# Minibinder variants against a Myroides DUF7832 protein

The target was a DUF7832 domain-containing protein from Myroides.

Target sequence: MSKYDDASWHYGGDYPQGLADECAATHIGMFLKWCIEKKLYSQELFEDSEQEIEELLEGELTGAEFLLEVCDEKFVSYDLNEQGNAFAKAYYDEDTAFTAKYNSYLEDYTSVFNQKAHQANQHFDSIYHVADTQENYLLIKTVIDKRYIEWLAYMSE

Starting binder sequence: MKLDIRKEYEVLDPDGELVTIKFAVARNPASGKYNLLAMIFDSNGDLLDVDIFPVASPNISDEELDRIFEEYLRSQ

Computed backbone of the complex, before any changes:
């Protein structure tokens, strides 16, 4: 079992003073939500959390809320099927051949929300200050969609 | 390097805006099995969404693609 991320690695480390611990889950949860929307979750996760998956897909939960409530703050290989794990290992993890060519998920996340802040004449404080909203999810979803297509093409050579 | 684009469809969304749906076949690098991708583009050519369908074989006839497309539209 691999562990891709853990909210406690963030709020237990170098973390903005006064910011709620739950804000460490936002970037993790958005990636997990994307995986679930694409049916890249494992059979085990589905069997354990079918109702919460439905709530996520209907917009009753955010990806961060799902991570916190269902996944105990941890994003692990147990959560994803074989396809989902292959993508996460290539894109969510750092220092892979794919991320060397394109970017990692965290680099893309940072870039998207830094650009959004700049376009609004606002300071980008940190990835943990990105609001856990559907609007923000749709911005990063568009990037993940594109990277997924690029990854499949990359693996097809 | 490009995906194997098998067929394209143009449809109107509920707001009357043109979208292009491209079906591509890709191999799952982990299992070696095949998926059909539905890639949805707006009129500017910007990617809106991608959906993934498992398929038994990379050899999908145009008739099968049309049937999958009709089912896909009904599910949207």
């Amino acid at each position: 079992m691999s562990k891709y991320d853990d909210a406690s690695w963030h709020y237990g480390g170098d973390y903005p003073q006064g910011l709620a611990d739950e804000c460490a889950a936002t970037h993790i949860g958005m990636f997990l939500k994307w995986c679930i929307e694409k049916k890249l979750y494992s059979q085990e996760l589905f069997e354990d959390s079918e109702q919460e998956i439905e709530e996520l897909l209907e917009g009753e939960l955010t990806g961060a809320e799902f991570l916190l409530e269902v996944c105990d703050e941890k994003f692990v290989s147990y959560d994803l099927n074989e396809q989902g794990n292959a993508f996460a290992k290539a894109y969510y993890d750092e220092d892979t051949a794919f991320t060397a060519k394109y970017n990692s998920y965290l680099e893309d996340y940072t870039s998207v929300f830094n650009q959004k802040a700049h376009q609004a004449n606002q300071h980008f404080d940190s990835i943990y200050h990105v609001a856990d909203t559907q609007e923000n999810y749709l911005l990063i979803k568009t990037v993940i969609d594109k990277r997924y297509i690029e990854w499949l093409a990359y693996m097809s050579e | 390097m490009k995906l194997d684009i098998r067929k394209e469809y143009e449809v109107l969304d509920p707001d009357g805006e043109l979208v292009t749906i491209k079906f591509a076949v890709a191999r799952n690098p982990a299992s070696g099995k095949y998926n059909l991708l539905a890639m949805i583009f707006d009129s500017n050519g910007d990617l809106l969404d991608v959906d993934i369908f498992p398929v038994a074989s990379p050899n999908i006839s145009d008739e099968e693609l049309d049937r999958i497309f009709e089912e896909y539209l009904r599910s949207q």

All structures and binding effects here were computed rather than measured, and may be mistaken.

## Ile21→Val

Binder Ile21, on strand 2, had no lasting contact with the target. With valine there, the prediction was essentially unchanged, and the starting design remained the parent. Val21 also stayed clear of the target.

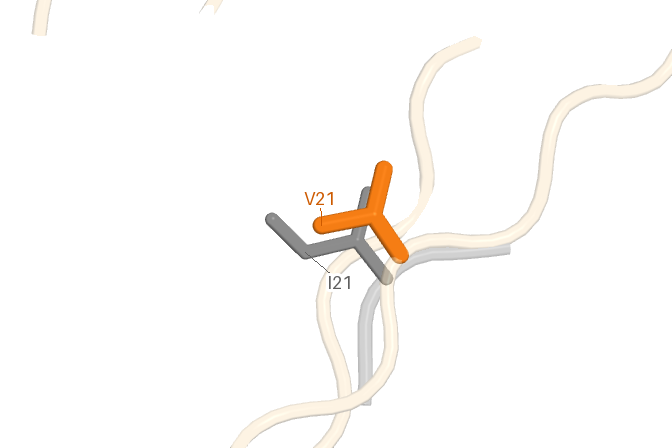
Ile21→Val, with the old side chain gray and the new one orange; target residues, blue in close-ups, are too distant to appear. Only one of the repeated predictions is pictured each time, with dashes for its possible hydrogen bonds; the discussion ignores those that don't recur across predictions.

## Leu37→Tyr

On binder strand 3, Leu37 rested against target Leu152. The variant came out level in the prediction and was not kept. Tyr37 retained that contact, reached target Tyr148 and hydrogen-bonded to Gln83, but binder Ala26 lost Leu152, which may have offset the gains.

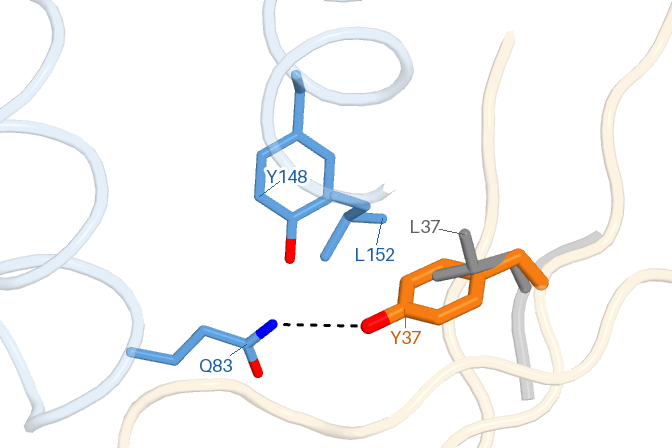
Leu37→Tyr with target Gln83, Tyr148 and Leu152.

## Val50→Gln

Binder Val50, on strand 4, lay against target Asp145 and Ile149 and made a backbone hydrogen bond to Lys38. The modelled interaction got weaker, so valine stayed. Gln50 could not be placed reliably; a polar amide probably suited the hydrophobic surface of Ile149 poorly.

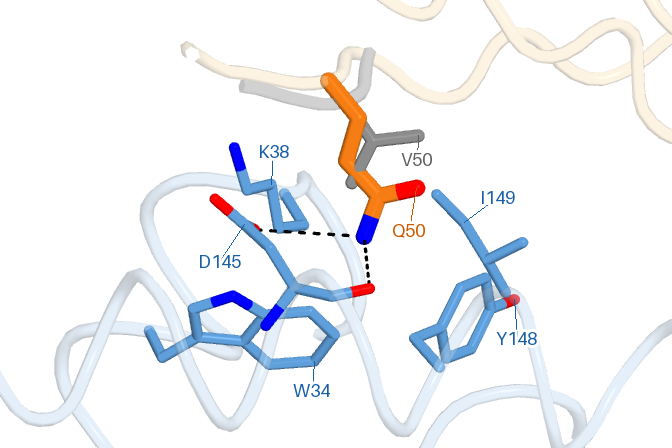
Val50→Gln with target Trp34, Lys38, Asp145, Tyr148 and Ile149.

## Lys2→Arg

Lys2, in the binder's N-terminal loop, only grazed target Ala153. Arginine made no real difference to the prediction and was dropped. It preserved the positive charge and found no steady partner on the target.

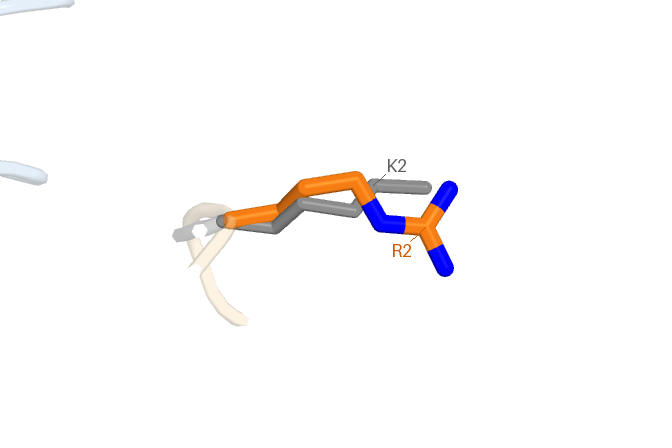
Lys2→Arg, with no target residue near enough to draw.

## Asn28→His, Leu48→Trp and Asp49→Val

Binder Asn28, on strand 2, touched and hydrogen-bonded to target Gln83. On strand 4, the Leu48 backbone hydrogen-bonded to target Lys141, while Asp49 formed salt bridges with Lys38 and Lys141, close to the like-charged Asp145.

This variant came out behind in the prediction and was discarded. Its binding arrangement was uncertain. Valine cannot form salt bridges, a plausible cost, but the mutations' separate effects were unknown.

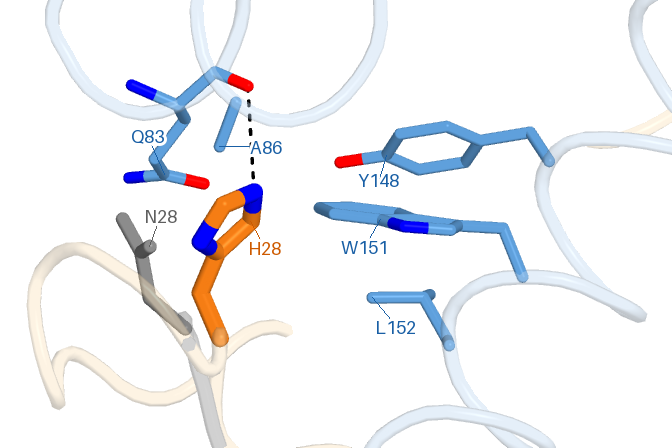
Asn28→His with target Gln83, Ala86, Tyr148, Trp151 and Leu152.

## Asn28→Gln

Binder Asn28, with its hydrogen bond to target Gln83, was next mutated alone. The modelled interaction got stronger, and this variant became the parent. Gln28 lay against Gln83 without the hydrogen bond in this model, and neighbouring binder Pro29 gained contact with target Leu152. The extra methylene may have let the adjoining loop settle better.

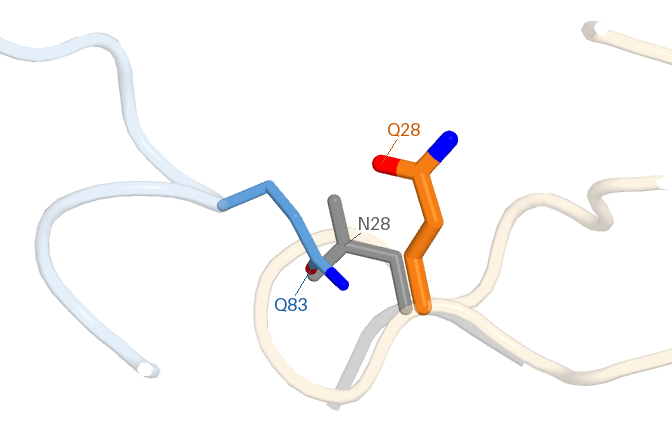
Asn28→Gln with target Gln83.

## Ser31→Tyr, Val50→Tyr and Ile52→Val

Binder loop residue Ser31 brushed target Glu82. On strand 4, Val50 met target Lys38, Asp145 and Ile149, and Ile52 leaned on Tyr148.

The variant came out far behind in the prediction and was set aside. No dependable arrangement emerged. A ring at position 50 may have crowded the target helix, and the shorter Val52 may have covered Tyr148 less well, but no mutation was isolated.

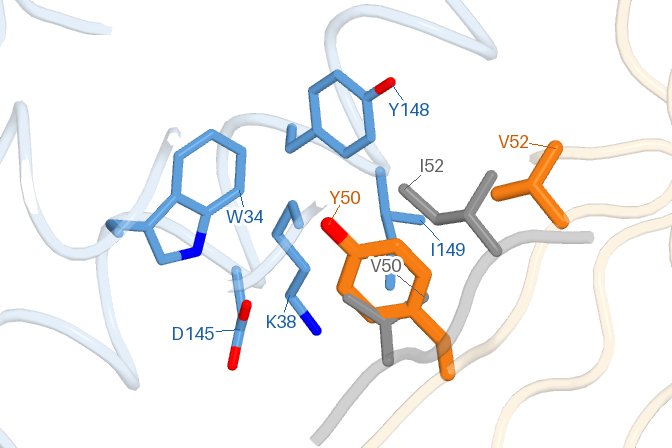
Val50→Tyr and Ile52→Val with target Trp34, Lys38, Asp145, Tyr148 and Ile149.

## Val50→Ile

Binder Val50 still sat against target Asp145 and Ile149, its backbone bonded to Lys38. Isoleucine came out ahead in the prediction and was carried forward.

Ile50 kept those interactions and added packing against target Lys38 and Tyr148, although binder Leu3 lost target Ile149 and binder Leu37 loosened from Leu152. An extra carbon probably filled the site better while preserving the β-branched, nonpolar character that glutamine and tyrosine lacked.

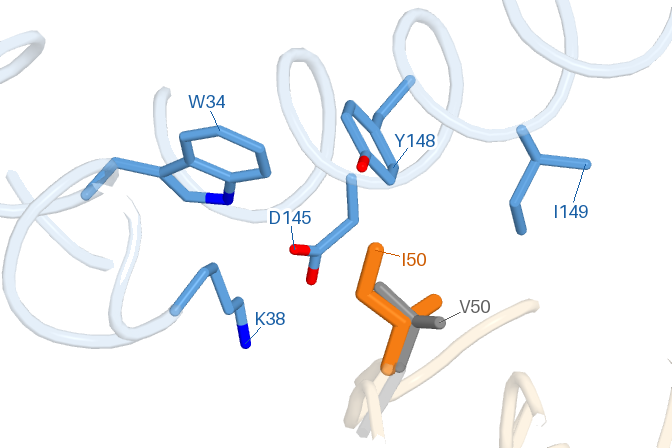
Val50→Ile with target Trp34, Lys38, Asp145, Tyr148 and Ile149.

## Leu3→Ala

Leu3, in the binder's N-terminal loop, covered target Leu152 and Ala153. Shortening it made the modelled interaction weaker, so leucine was retained. Ala3 had no persistent contact, its methyl group apparently too short to reach this hydrophobic patch. Binder Met1 picked up target Ile149 without making up the loss.

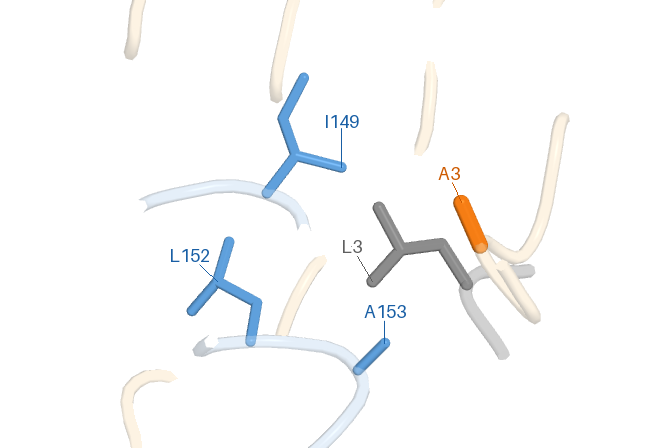
Leu3→Ala with target Ile149, Leu152 and Ala153.

## Asp4→Pro

Binder Asp4, in the same loop, made no steady contact with the target. The proline variant came out ahead in the prediction and became the parent.

Pro4 did not engage the target either, but binder Leu3 regained target Ile149 and binder Ala26 met Leu152. Proline restricts the backbone, so it may have held the loop in a useful shape; removing a negative charge could also have contributed.

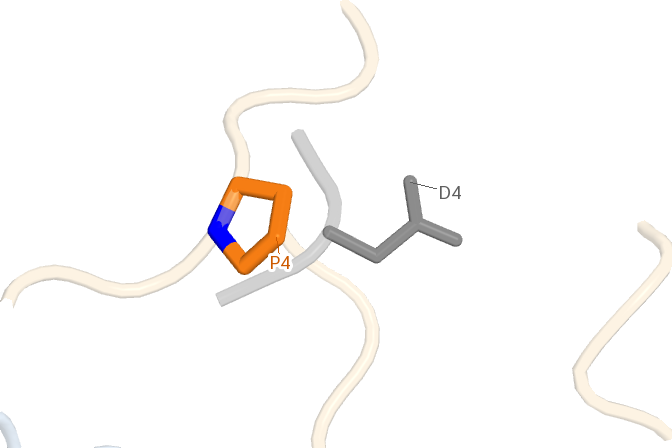
Asp4→Pro, with no target residue within drawing range.

## Met39→Glu, Leu47→Ile and Asp49→Ser

Binder Met39, on strand 3, touched target Ile149, and loop residue Leu47 lay across target Asp145, Lys146 and Ile149. Binder Asp49 paired with target Lys38 and Lys141.

Together, the mutations made the modelled interaction weaker, and none was kept. Glu39 still met Ile149, putting a charge against a nonpolar side chain. Ile47 only skimmed target Thr142, Lys146 and Ile149, and Ser49 lacked the salt bridges. Any of these could have outweighed binder Leu37's renewed contact with target Leu152.

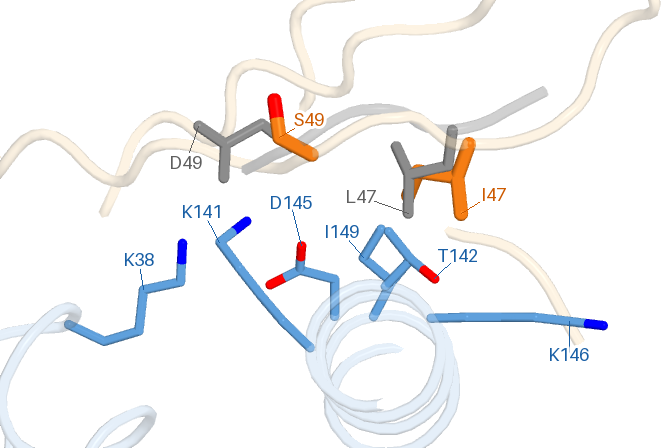
Leu47→Ile and Asp49→Ser with target Lys38, Lys141, Thr142, Asp145, Lys146 and Ile149.

## Leu3→Gln, Gln28→Ser and Leu37→Thr

Binder Leu3 covered target Ile149, Leu152 and Ala153, Gln28 lay against target Gln83, and Leu37 lightly touched target Ile149 and Leu152. The prediction put this variant behind the parent, which stayed.

Gln3 merely brushed target Leu152, Ala153 and Ser156. Ser28 and binder Asn35 hydrogen-bonded to Gln83, Thr37 met Leu152, and binder Ser31 replaced Ala30 against target Glu82. Lost hydrophobic cover at position 3 would fit the alanine result, though it was not isolated here.

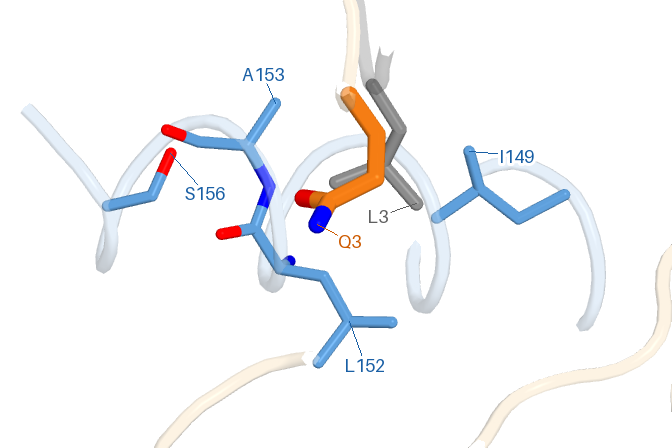
Leu3→Gln with target Ile149, Leu152, Ala153 and Ser156.

## Gln28→Thr, Leu47→Gln and Asp49→Arg

In the parent, binder Gln28 touched target Gln83, Leu47 spanned target Asp145, Lys146 and Ile149, and Asp49 bridged target Lys38 and Lys141.

The modelled interaction got much weaker, and the variant was abandoned. The new residues could not be positioned with confidence. Arginine facing the lysines probably turned attraction into repulsion, but the polar Gln47 and shorter Thr28 may have shared the cost.

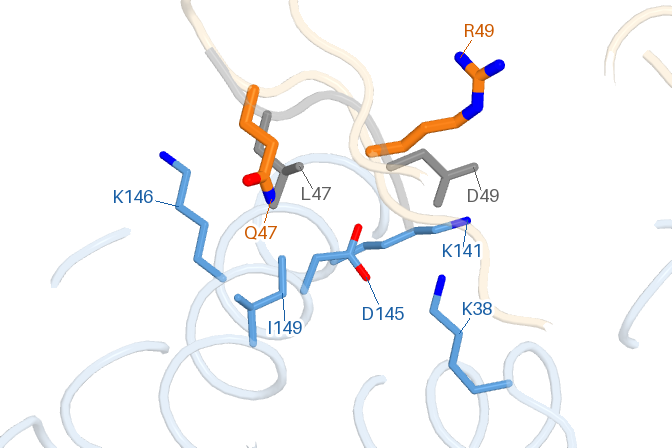
Leu47→Gln and Asp49→Arg with target Lys38, Lys141, Asp145, Lys146 and Ile149.

## Ala26→Phe

Binder Ala26, on strand 2, sat against target Leu152. Phenylalanine came out behind in the prediction and was not adopted. The ring touched Leu152 but found no new partner, while binder Leu3 lost target Ile149. The added bulk may have disturbed nearby packing.

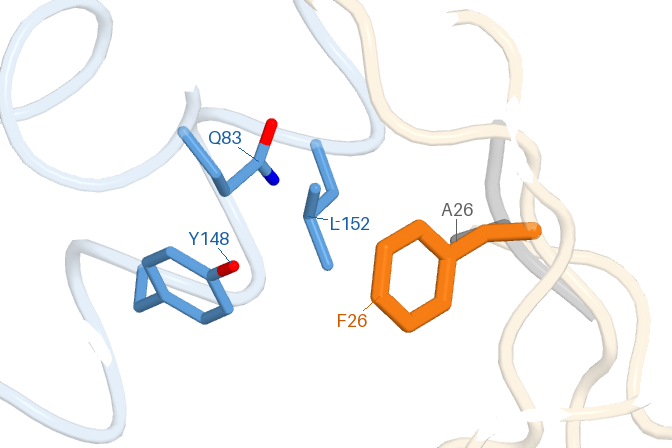
Ala26→Phe with target Gln83, Tyr148 and Leu152.

## Leu37→Ile

Binder Leu37 had only glancing contact with target Ile149 and Leu152. The modelled interaction held steady, and the parent was retained. Ile37 sat more firmly against Leu152 and binder Met1 reached target Tyr154, but binder Leu47 lost Ile149. As with tyrosine here, gains and losses seemed to cancel.

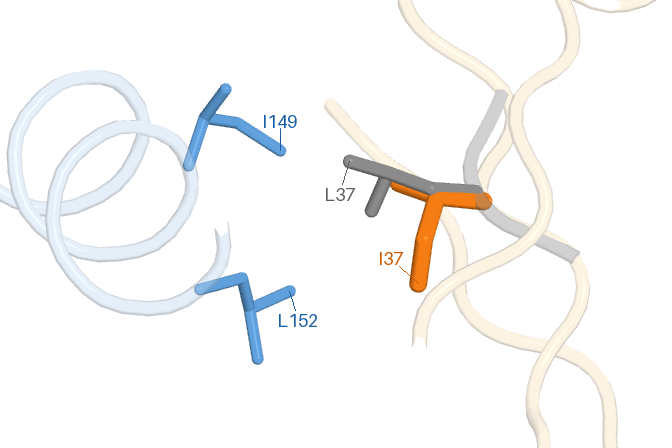
Leu37→Ile with target Ile149 and Leu152.

## Met1→Arg, Lys2→Glu and Phe53→Leu

At the binder's N-terminus, Met1 touched target Ala153 and Glu157, and Lys2 grazed Ala153. Binder Phe53, on strand 4, had no lasting target contact. This variant came out ahead in the prediction, and all its mutations passed into the new parent.

Arg1 lay along Glu157 and formed a salt bridge with it. Glu2 still only grazed Ala153, Leu53 stayed off the target, and binder Ala26 lost target Leu152. The new charge pair was the most visible explanation, although it was not tested alone.

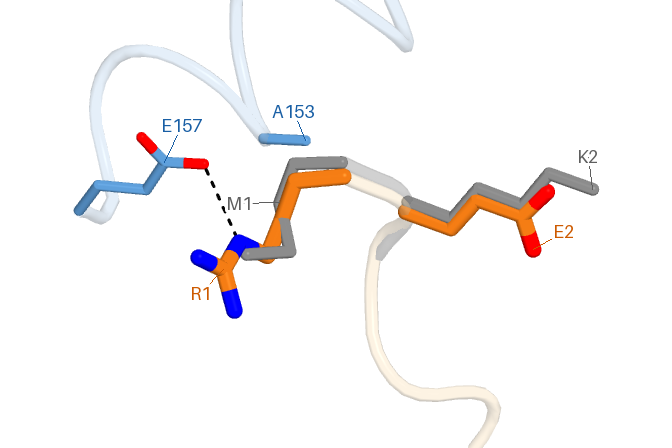
Met1→Arg and Lys2→Glu with target Ala153 and Glu157.

## Gln28→Tyr

In this parent, binder Gln28 touched target Gln83 and hydrogen-bonded to both Gln83 and Tyr148. With tyrosine, the modelled interaction got weaker, so glutamine stayed.

Tyr28 held no steady contact, and binder Pro29 lost target Leu152 while Ala26 regained it. The rigid ring probably could not fit where the flexible amide had.

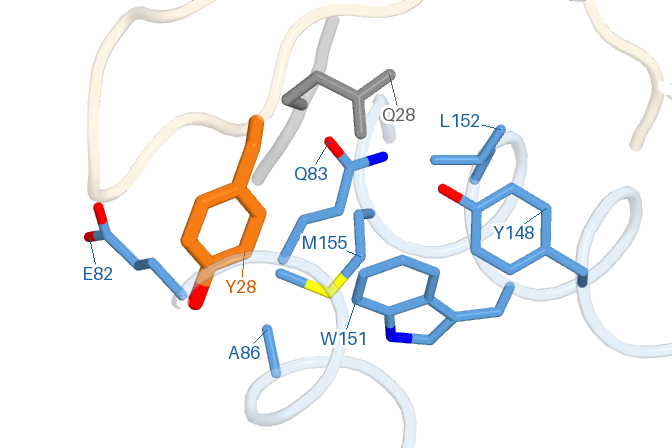
Gln28→Tyr with target Glu82, Gln83, Ala86, Tyr148, Trp151, Leu152 and Met155.

## Ile21→Val in the current parent

Binder Ile21 still lay away from the interface. The variant again came out even in the prediction and was not kept. Val21 made no lasting target contact, so the missing carbon seemed unimportant.

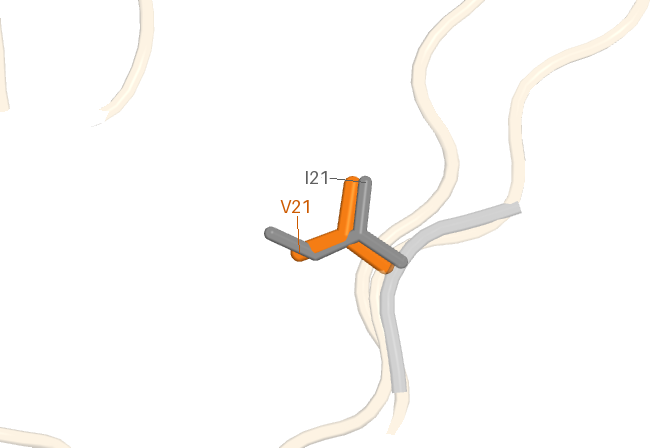
Ile21→Val, with no target residue close enough to show.

## Leu18→Pro

Binder Leu18, on strand 2, had no steady partner on the target. Proline left the prediction about where it was, and the parent stood. Pro18 also made no lasting contact. Proline often disrupts strands, but no such cost showed in this comparison.

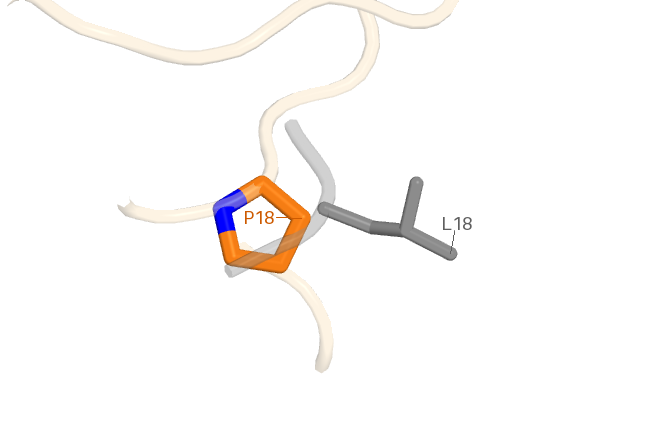
Leu18→Pro, with no target residue nearby to draw.

## The final design and the target's preferences

The best design carried Met1→Arg, Lys2→Glu, Asp4→Pro, Asn28→Gln, Val50→Ile and Phe53→Leu. It came out far ahead of the start in the prediction, with a confidently modelled interface.

Final binder sequence: RELPIRKEYEVLDPDGELVTIKFAVARQPASGKYNLLAMIFDSNGDLLDIDILPVASPNISDEELDRIFEEYLRSQ

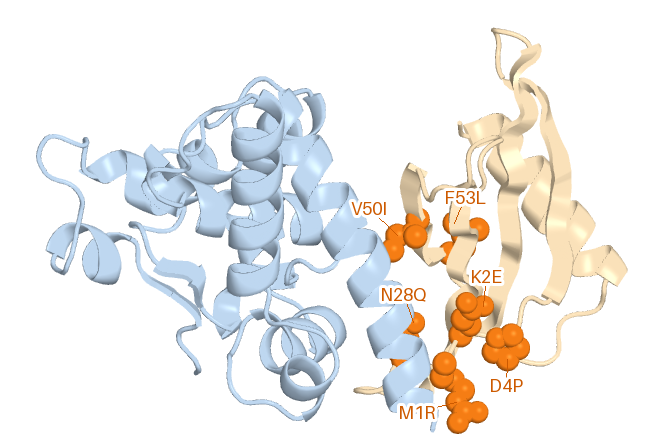
The final complex, with the target pale blue, the binder pale orange and side chains that differ from the start as orange spheres.

The predictions favored nonpolar cover along the target helix from Asp145 to Met155. Binder Ile50 lay against Asp145, Tyr148 and Ile149, and Leu3 against Leu152 and Ala153. Binder Met39, Leu47, Ile52 and Pro29 completed the patch, though none was mutated alone. Medium aliphatic side chains suited positions 3 and 50, and proline at position 4 appeared to help indirectly.

Around that patch, the predictions favored a flexible glutamine at binder position 28, beside target Gln83 and Tyr148. They also supported aspartate at 49, facing target Lys38 and Lys141, and arginine at 1, facing target Glu157, although both preferences rested on combined mutations. Binder positions 18, 21 and 37 tolerated the single substitutions tried.

The predictions argued against shrinking binder Leu3, putting a polar amide at position 50, or placing aromatic rings at 26 or 28. Every variant that replaced Asp49 also came out behind, always alongside other mutations.